The target was a glutathione S-transferase family protein from Cyanophyceae, with this sequence: MNQWVLFANATLGLGLFLEDRRDREMPRLLTPLNDILSEQPFLTGSELTVADVAVASYLYFAKLLLPIDFSDYPAVESYLERLSQRPAFRKTLGQR

The starting binder was a nanobody, numbered sequentially along its chain: QVQLVETGGGLVQAGGSLRLSCAASGSTSGIDLVGWFRQAPGKEREFVATIVWSDGTAYYADSVKGRFTISRDNGKNMVYLQMHSLKPEDTAIYYCAALEIVLDDDPYWGVYWGQGTQVTVSS

Modelled complex:
Amino acid sequence: MNQWVLFANATLGLGLFLEDRRDREMPRLLTPLNDILSEQPFLTGSELTVADVAVASYLYFAKLLLPIDFSDYPAVESYLERLSQRPAFRKTLGQR
Amino acid sequence: QVQLVETGGGLVQAGGSLRLSCAASGSTSGIDLVGWFRQAPGKEREFVATIVWSDGTAYYADSVKGRFTISRDNGKNMVYLQMHSLKPEDTAIYYCAALEIVLDDDPYWGVYWGQGTQVTVSS
């Protein structure tokens, strides 16, 4: 299994969705992501890969469904915006 | 093209039980994760529980741990939330949401929502 896919499924889901852990876990998880994405457009370099789809989908899912704020992680926010505009992000049925 | 329909909500006395169902229809092969969320009047939406579609791994909010159980039946495309020891604080509209991830030659992702089912726990 791709380590980025495992990270998304096992680590981001747990750290962001559990309210009592979120304050501790969010900086631990998002600071390294923000650092990487401050230096390159995608997680593995200059090109979109399945790692980006897996990681970004969990981040987007959490942002849409939970009252959380990524404003302390501007590179992550910019990244999600860039990806949400691509054809690979095809639909959000039932937009709120 | 996934549609989600929640059922099983209703009025129940404190200490009682309910089982919520989320039926998924359409092209369900890309569903990666299904979750239950709830929103009480005047409050922010809150995570309740989630289940990984492929292997059934479940995660719970601390406020429901030990009282609620999320499960799936992939043969019927169903996700359930079994709720026990219900409290008035559990009163909310409960939503099912699904994360679709497709990692083939044309990768994409999306989020689908149900319309919600009301759970009311009376004292």
């Amino acid at each position: 299994m791709n380590q980025w896919v495992l990270f998304a499924n096992a680590t981001l889901g747990l750290g962001l969705f559990l309210e009592d852990r979120r304050d501790r876990e969010m900086p631990r998880l998002l600071t390294p992501l923000n650092d990487i994405l401050s230096e390159q457009p995608f997680l593995t370099g200059s090109e979109l890969t399945v790692a980006d789809v897996a990681v970004a989908s969990y981040l987007y899912f959490a942002k849409l469904l939970l009252p959380i704020d990524f404003s302390d992680y501007p590179a992550v926010e910019s990244y999600l915006e860039r990806l949400s505009q691509r054809p690979a992000f095809r639909k959000t049925l039932g937009q709120r | 093209q996934v549609q989600l329909v929640e059922t099983g909500g209703g009025l129940v006395q404190a200490g009682g039980s309910l089982r919520l169902s989320c039926a998924a229809s359409g092209s369900t092969s890309g569903i990666d994760l299904v979750g239950w969320f709830r929103q009480a009047p005047g409050k922010e939406r809150e995570f309740v529980a989630t289940i990984v579609w492929s292997d059934g791994t479940a995660y719970y909010a601390d406020s429901v741990k030990g009282r609620f159980t999320i499960s799936r039946d992939n043969g019927k495309n169903m996700v359930y939330l079994q709720m026990h020891s219900l409290k008035p604080e559990d009163t909310a509209i409960y939503y099912c949401a699904a994360l679709e991830i497709v990692l083939d030659d044309d990768p994409y992702w999306g989020v689908y929502w149900g319309q919600g089912t009301q759970v009311t726990v009376s004292s």

All structures and effects on binding described here were computed, and none was measured.

The first step, Y59L in the binder's CDR2, brought a large predicted gain. Tyr59 had rested against the target's Leu14 alone, whereas leucine kept that contact and also reached the target's Phe17 and Leu18. These residues form a nonpolar patch, which probably suited a branched aliphatic side chain better than a flat ring tipped with a hydroxyl. This design became the incumbent, the best so far and the basis for further swaps.

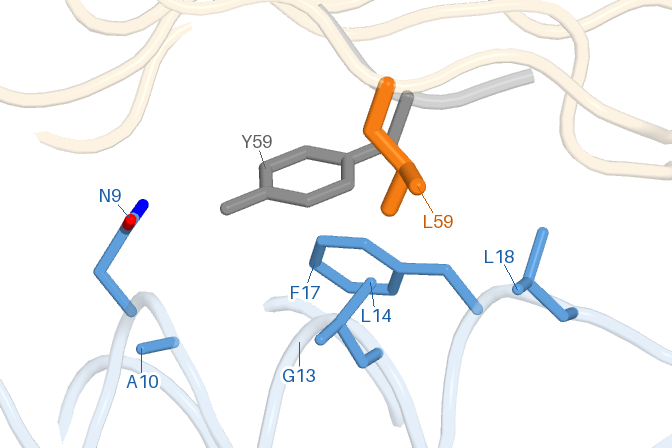
Y59L near the target's Leu14, Phe17 and Leu18, with the old side chain in gray, the new one in orange and target residues in blue. Each close-up shows one of several predicted models, with close polar atoms joined by dashes; the text follows the consensus of the predictions, so the two can differ.

Three CDR3 swaps, A98L, I101L and W109F, together produced a large predicted loss. Leu98 made no lasting contact, where alanine had grazed the target's Phe61. Residue 101 traded the target's Ser57 for Val53 while keeping Tyr58, and residue 109 left Val53 and Leu83 but met Tyr60. Farther away, the binder's Leu33 and Thr50 both came off the target's Phe17. No single swap could be blamed from this step, and the incumbent stayed.

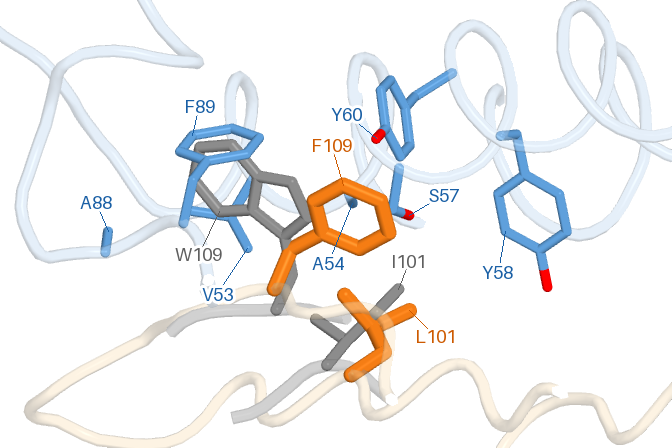
W109F and I101L among the target's Val53, Ser57, Tyr58, Tyr60 and Phe89.

With G30N, L59H and I101L, the binder was predicted to bind more weakly. Position 30 in CDR1 had no stable contact as either residue, and Leu101 touched the target's Val53 in place of Ser57 and Tyr58. His59 held only the target's Leu14, giving up Phe17 and Leu18. A polar ring on that greasy patch was a plausible cause, since it undid the contacts won in the first step, though the other swaps may have contributed.

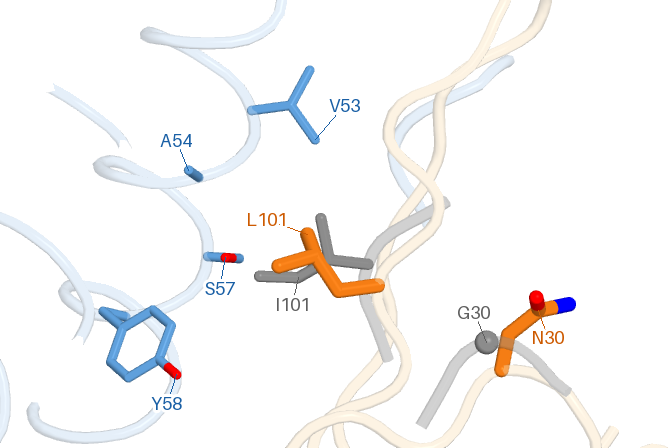
I101L and G30N, shown with the target's Val53, Ala54, Ser57 and Tyr58.

Pairing I101L with W109F gave a predicted gain. Leu101 settled on the target's Val53 and Ala54, and Phe109 lay against Val53, Ser57, Tyr60 and Phe89, without tryptophan's backbone hydrogen bonds to Ala88 and Arg90. The binder's Leu103 and Pro107 also picked up the target's Val5 and Val50, respectively, suggesting that CDR3 sat better along this nonpolar surface. Both swaps entered the incumbent. Because the second step differed only by including A98L, that swap accounted for the earlier predicted loss in this background.

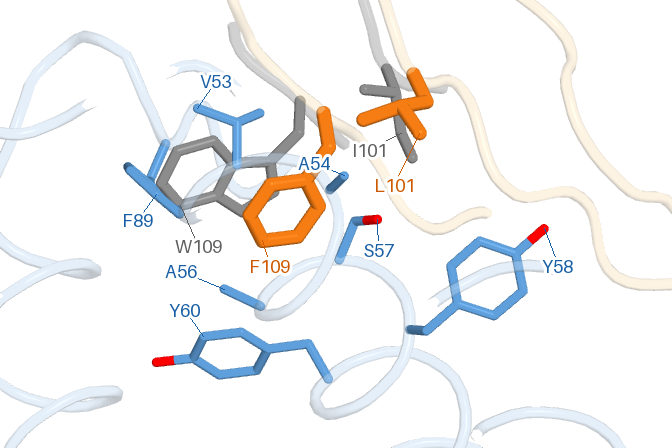
W109F and I101L beside the target's Val53, Ala54, Ser57, Tyr60 and Phe89.

V111F, in CDR3, led to a large predicted loss. Val111 had nestled against the target's Phe61 and Leu64, but with phenylalanine the complex could not be placed reliably. Both side chains are hydrophobic, so the likeliest reading was that the ring outgrew a space that valine filled well.

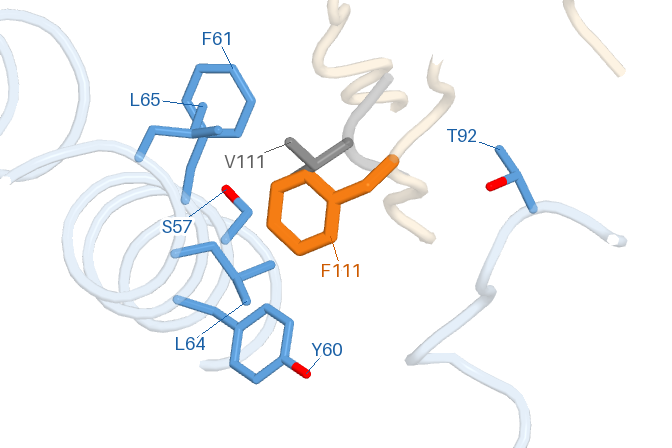
V111F with the target's Tyr60, Phe61, Leu64 and Leu65.

The combination of G30N, T50R and A98L was predicted to bind more tightly. Asn30 remained away from the target, Arg50 in CDR2 leaned on the target's Phe17 as threonine had, and Leu98 only brushed Phe61. The target's Ala54 passed from the binder's Leu101 to Leu103. Arginine can lay its long chain and charged tip over an aromatic ring, which may have helped, but the nearly unchanged contacts did not single out a cause. All three swaps joined the incumbent, including A98L, whose effect apparently depended on the surrounding sequence.

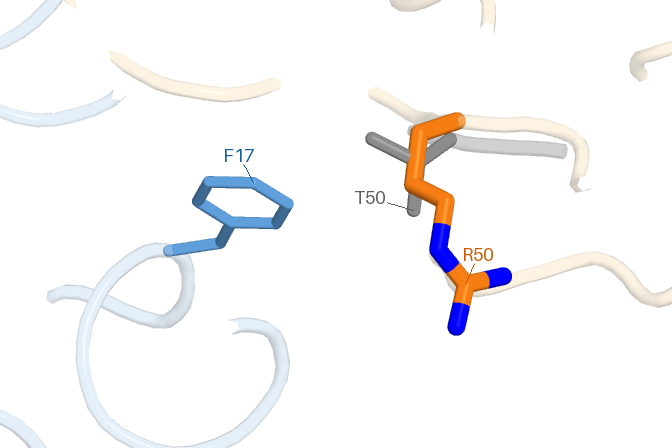
T50R next to the target's Phe17.

Restoring tryptophan with F109W resulted in a predicted loss. Trp109 kept all of phenylalanine's partners and added the target's Leu83 and a backbone hydrogen bond to Arg90. However, the binder's Leu103 slipped off Val5 and Ala54, and its Asp32 moved its hydrogen bond from the target's Tyr58 to Asn9. The larger ring seemed to win local contacts at the expense of fit elsewhere. As a lone swap, this showed that the predictions preferred Phe109 in the incumbent.

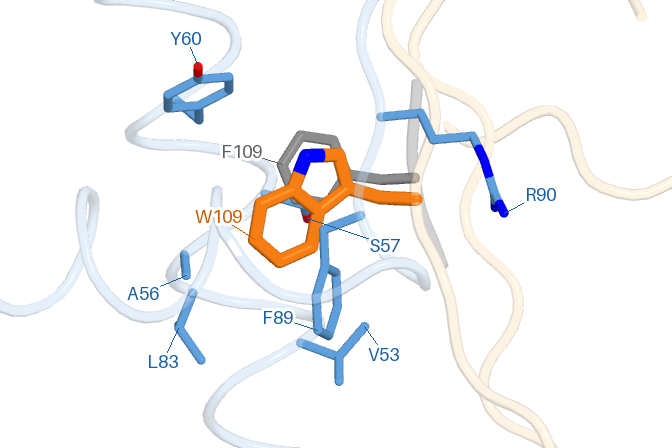
F109W among the target's Val53, Tyr60, Leu83, Phe89 and Arg90.

A large predicted loss followed L33Y in CDR1. Leu33 had lain against the target's Tyr58 and Phe61, and tyrosine kept both while extending to Phe17. Meanwhile, the binder's Arg50 lost Phe17 and its Glu44 lost Pro67. The new ring may have displaced Arg50, so that the added contact came at another residue's cost.

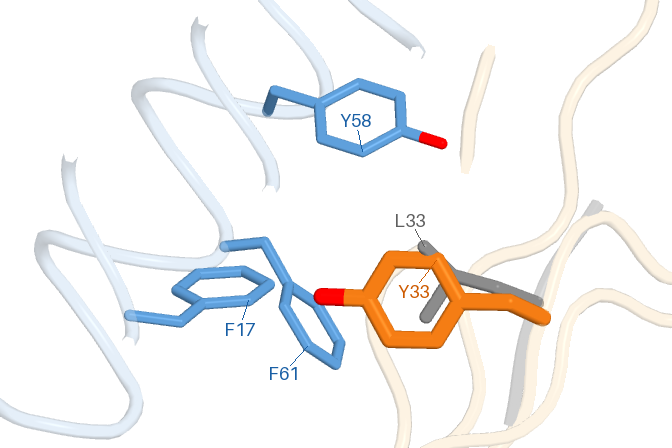
L33Y beside the target's Phe17, Tyr58 and Phe61.

L33D together with the CDR3 swap Y112Q was predicted to bind much more weakly. Asp33 formed a hydrogen bond to the target's Tyr58 but gave up leucine's nonpolar contacts with that ring and with Phe61. Gln112 just grazed the target's Leu93, where tyrosine had made no steady contact. Putting a charge against aromatic rings usually costs more in lost hydration than a hydrogen bond repays, so L33D was the likelier cause, though it was not tested alone.

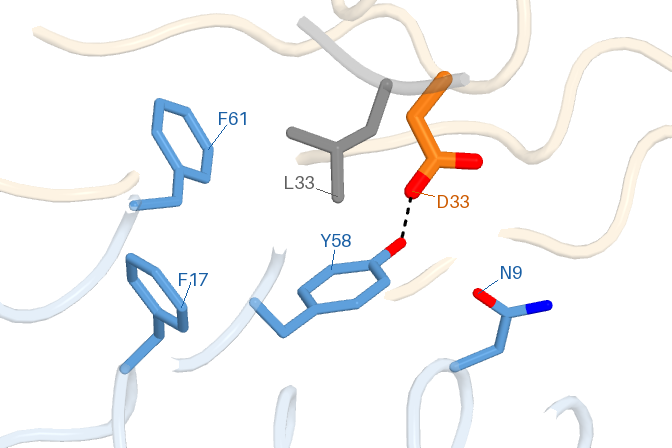
L33D with the target's Asn9, Phe17, Tyr58 and Phe61.

Introducing valine twice, through R50V and L99V, caused a large predicted loss. Arg50 had covered the target's Phe17, and Leu99 in CDR3 had spanned Ser57, Tyr58 and Phe61. The variant had no dependable modelled pose, so its contacts could not be read. Both swaps shortened side chains that reached aromatic residues, and either might have left a gap.

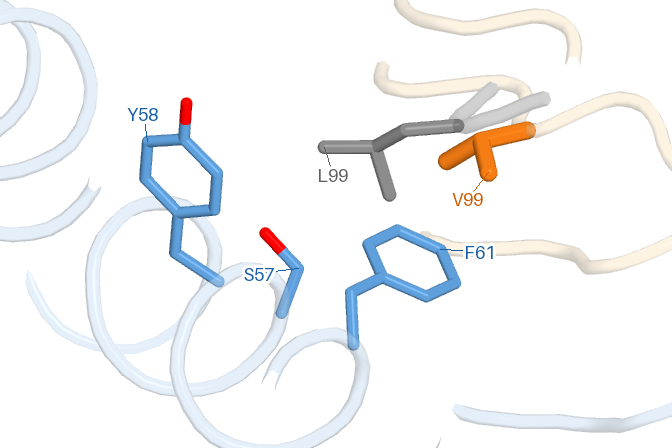
L99V near the target's Ser57, Tyr58 and Phe61.

For L98W with V111Q, the outcome was a large predicted loss. Trp98 found no steady partner, and Gln111 left the target's Phe61 and Leu64, making backbone hydrogen bonds with Arg90 and Thr92 instead. The whole binder shifted: its Asp32 and Leu33 parted from Tyr58, and its framework Phe37 from Phe61. A polar amide in valine's hydrophobic niche could explain this, as could the extra bulk at 98.

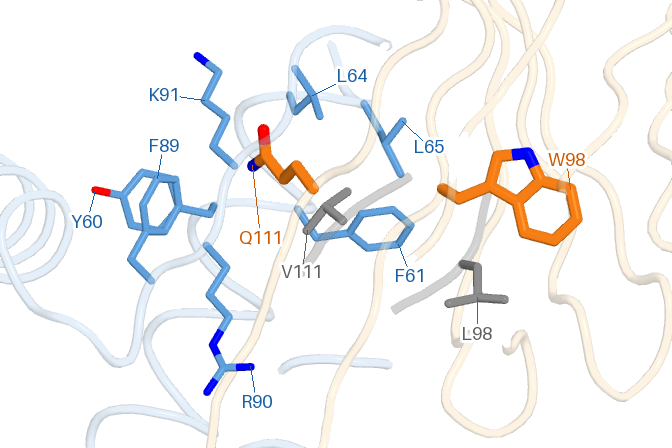
V111Q and L98W with the target's Phe61, Leu64, Leu65 and Arg90.

On its own, R50L was predicted to bind more weakly. Leucine touched the target's Phe17 just as arginine had, so the contacts did not explain the difference. Arginine's reach, or the attraction between its positive charge and the ring, may have offered something that a purely hydrophobic side chain lacked.

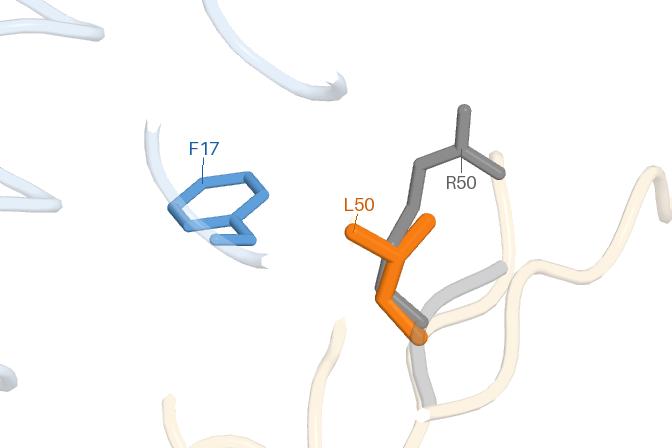
R50L next to the target's Phe17.

Combining D32E, L99V and Y112K gave a large predicted loss. Glu32 in CDR1 kept aspartate's hydrogen bond to the target's Tyr58 and also leaned on its ring, while Lys112 stayed clear of the target. Val99 retained Phe61 but no longer reached Ser57 or Tyr58, and the binder's Leu33 and Phe37 both lost Phe61. L99V had now appeared in two designs with large predicted losses, hinting that leucine's length mattered, although it never appeared alone.

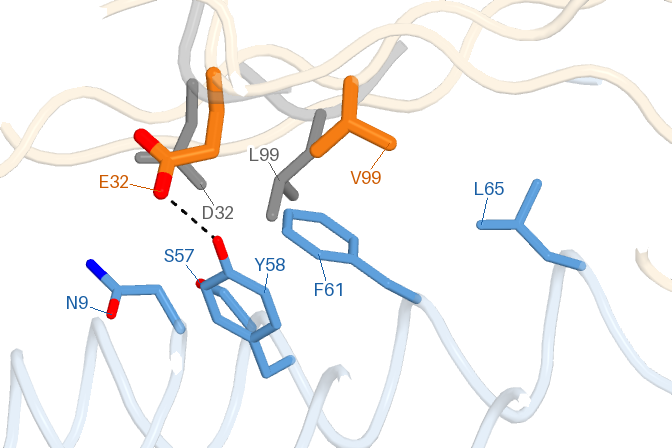
L99V and D32E near the target's Ser57, Tyr58 and Phe61.

The step to L33W brought a predicted loss, milder than that of L33Y. Tryptophan kept leucine's contacts with the target's Tyr58 and Phe61, added a hydrogen bond to Tyr58 and reached Phe17, which the binder's Arg50 again lost. Both aromatic swaps thus seemed to compete with Arg50. Size alone could not explain their order, since the bigger ring fared better, perhaps helped by its hydrogen bond.

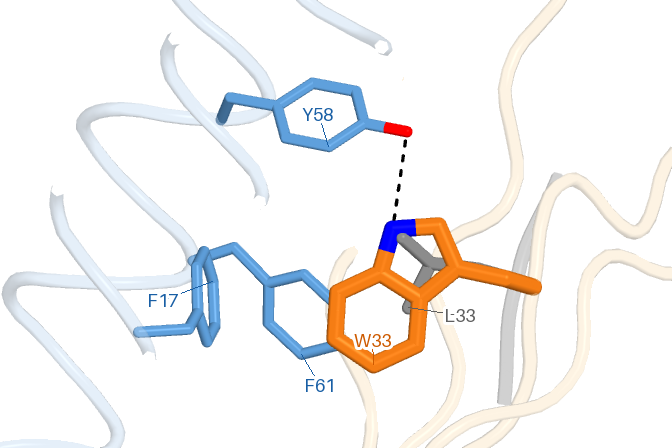
L33W beside the target's Phe17, Tyr58 and Phe61.

A design carrying F109W and G110S was predicted to bind far more weakly. Trp109 gained a hydrogen bond to the target's Ser57 but lost Phe89, and the binder's Leu103 left Val5. Position 110 made no stable contact as either glycine or serine. Since F109W alone had cost less, G110S appeared to add to the damage, possibly because glycine allowed a backbone shape that CDR3 needed.

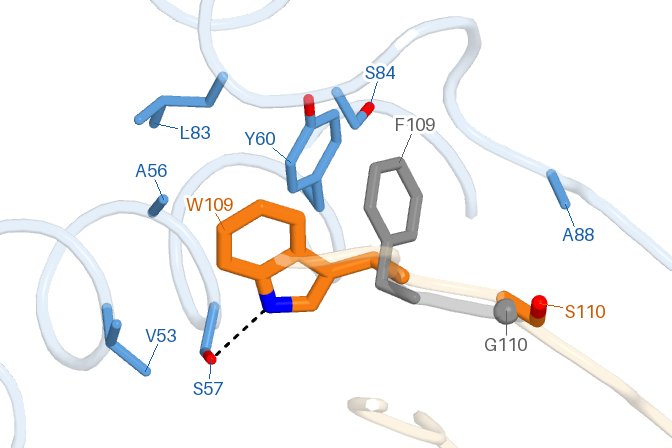
F109W and G110S near the target's Val53, Ser57 and Tyr60, with the old binder laid onto the new pose.

P107T and Y112M, both in CDR3, amounted to a large predicted loss. Pro107 had sat on the target's Val50 and Val53, whereas threonine lay against Leu48 and Arg86, and Met112 gained a contact with Thr92. The binder's Leu103 lost Val5 and Ala54, and its Asp32 lost the hydrogen bond to Tyr58. Proline restricts the backbone, so removing it may have let the loop wander, though the two swaps were not separated.

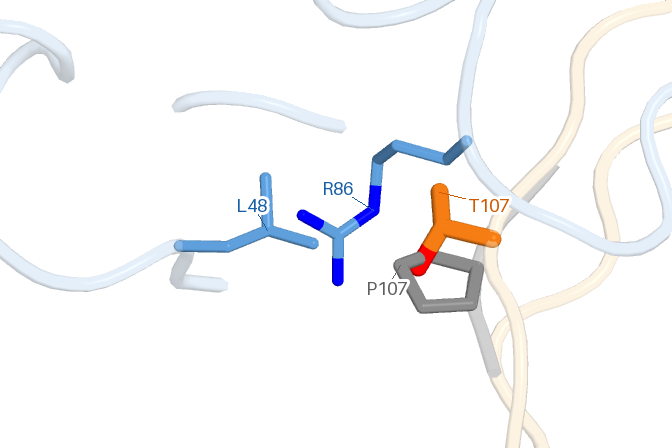
P107T near the target's Leu48 and Arg86, with the old binder laid onto the new pose.

The single CDR3 swap L103Y came with a predicted loss. Leu103 had fitted among the target's Val5, Val50, Val53 and Ala54, but tyrosine reached only Val50 and Val53. This cluster of small nonpolar residues probably accommodated a branched side chain better than a rigid ring. A new contact between the binder's Tyr108 and the target's Phe89 did not make up for it.

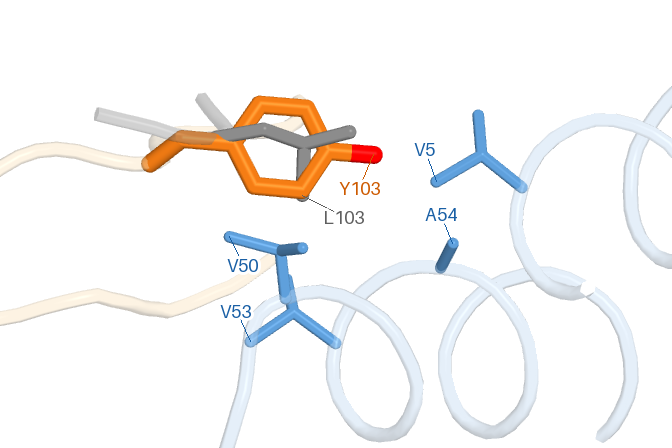
L103Y among the target's Val5, Val50, Val53 and Ala54.

One position along, D104Y was predicted to bind more weakly. Asp104 had only skimmed the target's Val50, and tyrosine found no lasting partner. The binder's Leu103 came off Val50 and its Glu44 off Pro67, suggesting an indirect effect on how the binder sat.

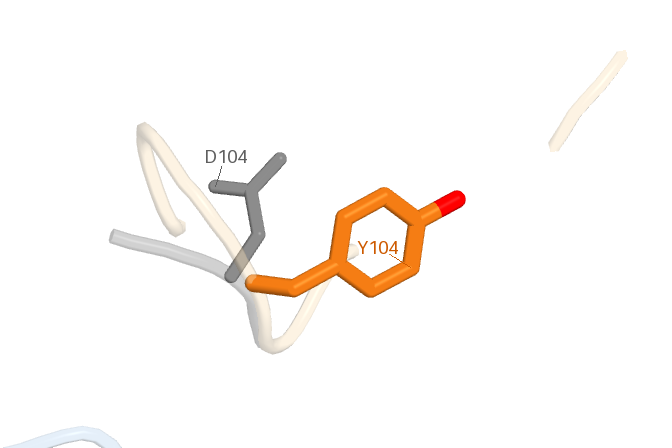
D104Y, with no target residue close enough to be drawn.

Swapping in L101F and F109Y yielded a large predicted loss. Phe101 touched only the target's Val53, as leucine had, while Tyr109 lost Ala56 and gained a backbone hydrogen bond to Arg90. The binder's Asp106 formed a salt bridge with the target's Arg86, but its Leu103 lost Val5 and Val53, and its Leu59 lost Leu18. The added bulk at one or both positions probably disturbed nonpolar packing that the new polar contacts could not replace.

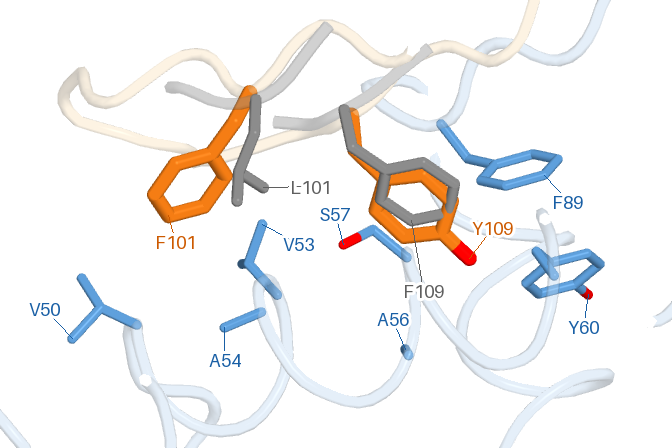
F109Y and L101F among the target's Val53, Ala56, Ser57, Tyr60 and Phe89.

The best design overall was the incumbent from the sixth step, carrying G30N, T50R, Y59L, A98L, I101L and W109F. It had a confidently modelled interface and was predicted to bind much more tightly than the starting nanobody.

Its sequence was: QVQLVETGGGLVQAGGSLRLSCAASGSTSNIDLVGWFRQAPGKEREFVARIVWSDGTALYADSVKGRFTISRDNGKNMVYLQMHSLKPEDTAIYYCALLELVLDDDPYFGVYWGQGTQVTVSS

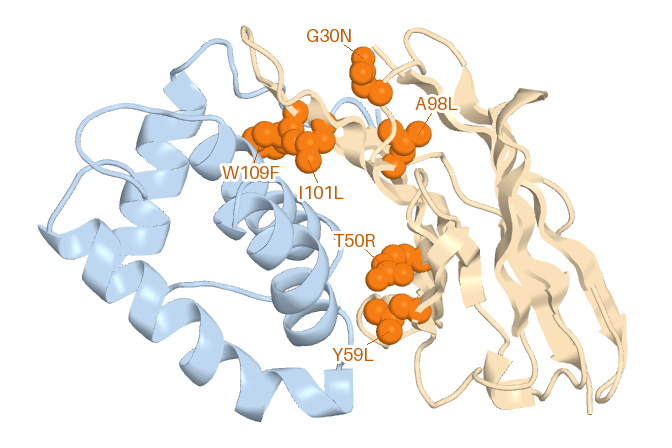
The final complex, with the target in pale blue, the binder in pale orange and side chains that differ from the start as orange spheres.

For this target, the predictions favored closely fitted hydrophobic side chains on a largely helical surface. The target's Phe61 was central, surrounded by the binder's Leu33, Phe37, Ala97, Leu99 and Val111, with Asp32 hydrogen-bonded to nearby Tyr58 and the framework's Arg45 and Trp113 holding Leu64 and Leu65. The target's patch around Val50 and Val53 suited the binder's Leu101, Leu103 and Pro107, and Phe109 was the preferred ring against Tyr60 and Phe89. At the patch formed by the target's Leu14, Phe17 and Leu18, the predictions favored leucine at binder position 59 and arginine over leucine at 50.

They disfavored aromatic rings at binder positions 33, 103, 104 and 111, and tryptophan at 109. Less certainly, because those swaps came in groups, they argued against polar residues at 33, 59 and 111, shortening Leu99, and replacing Pro107 or Gly110. Extra hydrogen bonds or a salt bridge did not bring a predicted gain when existing nonpolar contacts were given up along the way.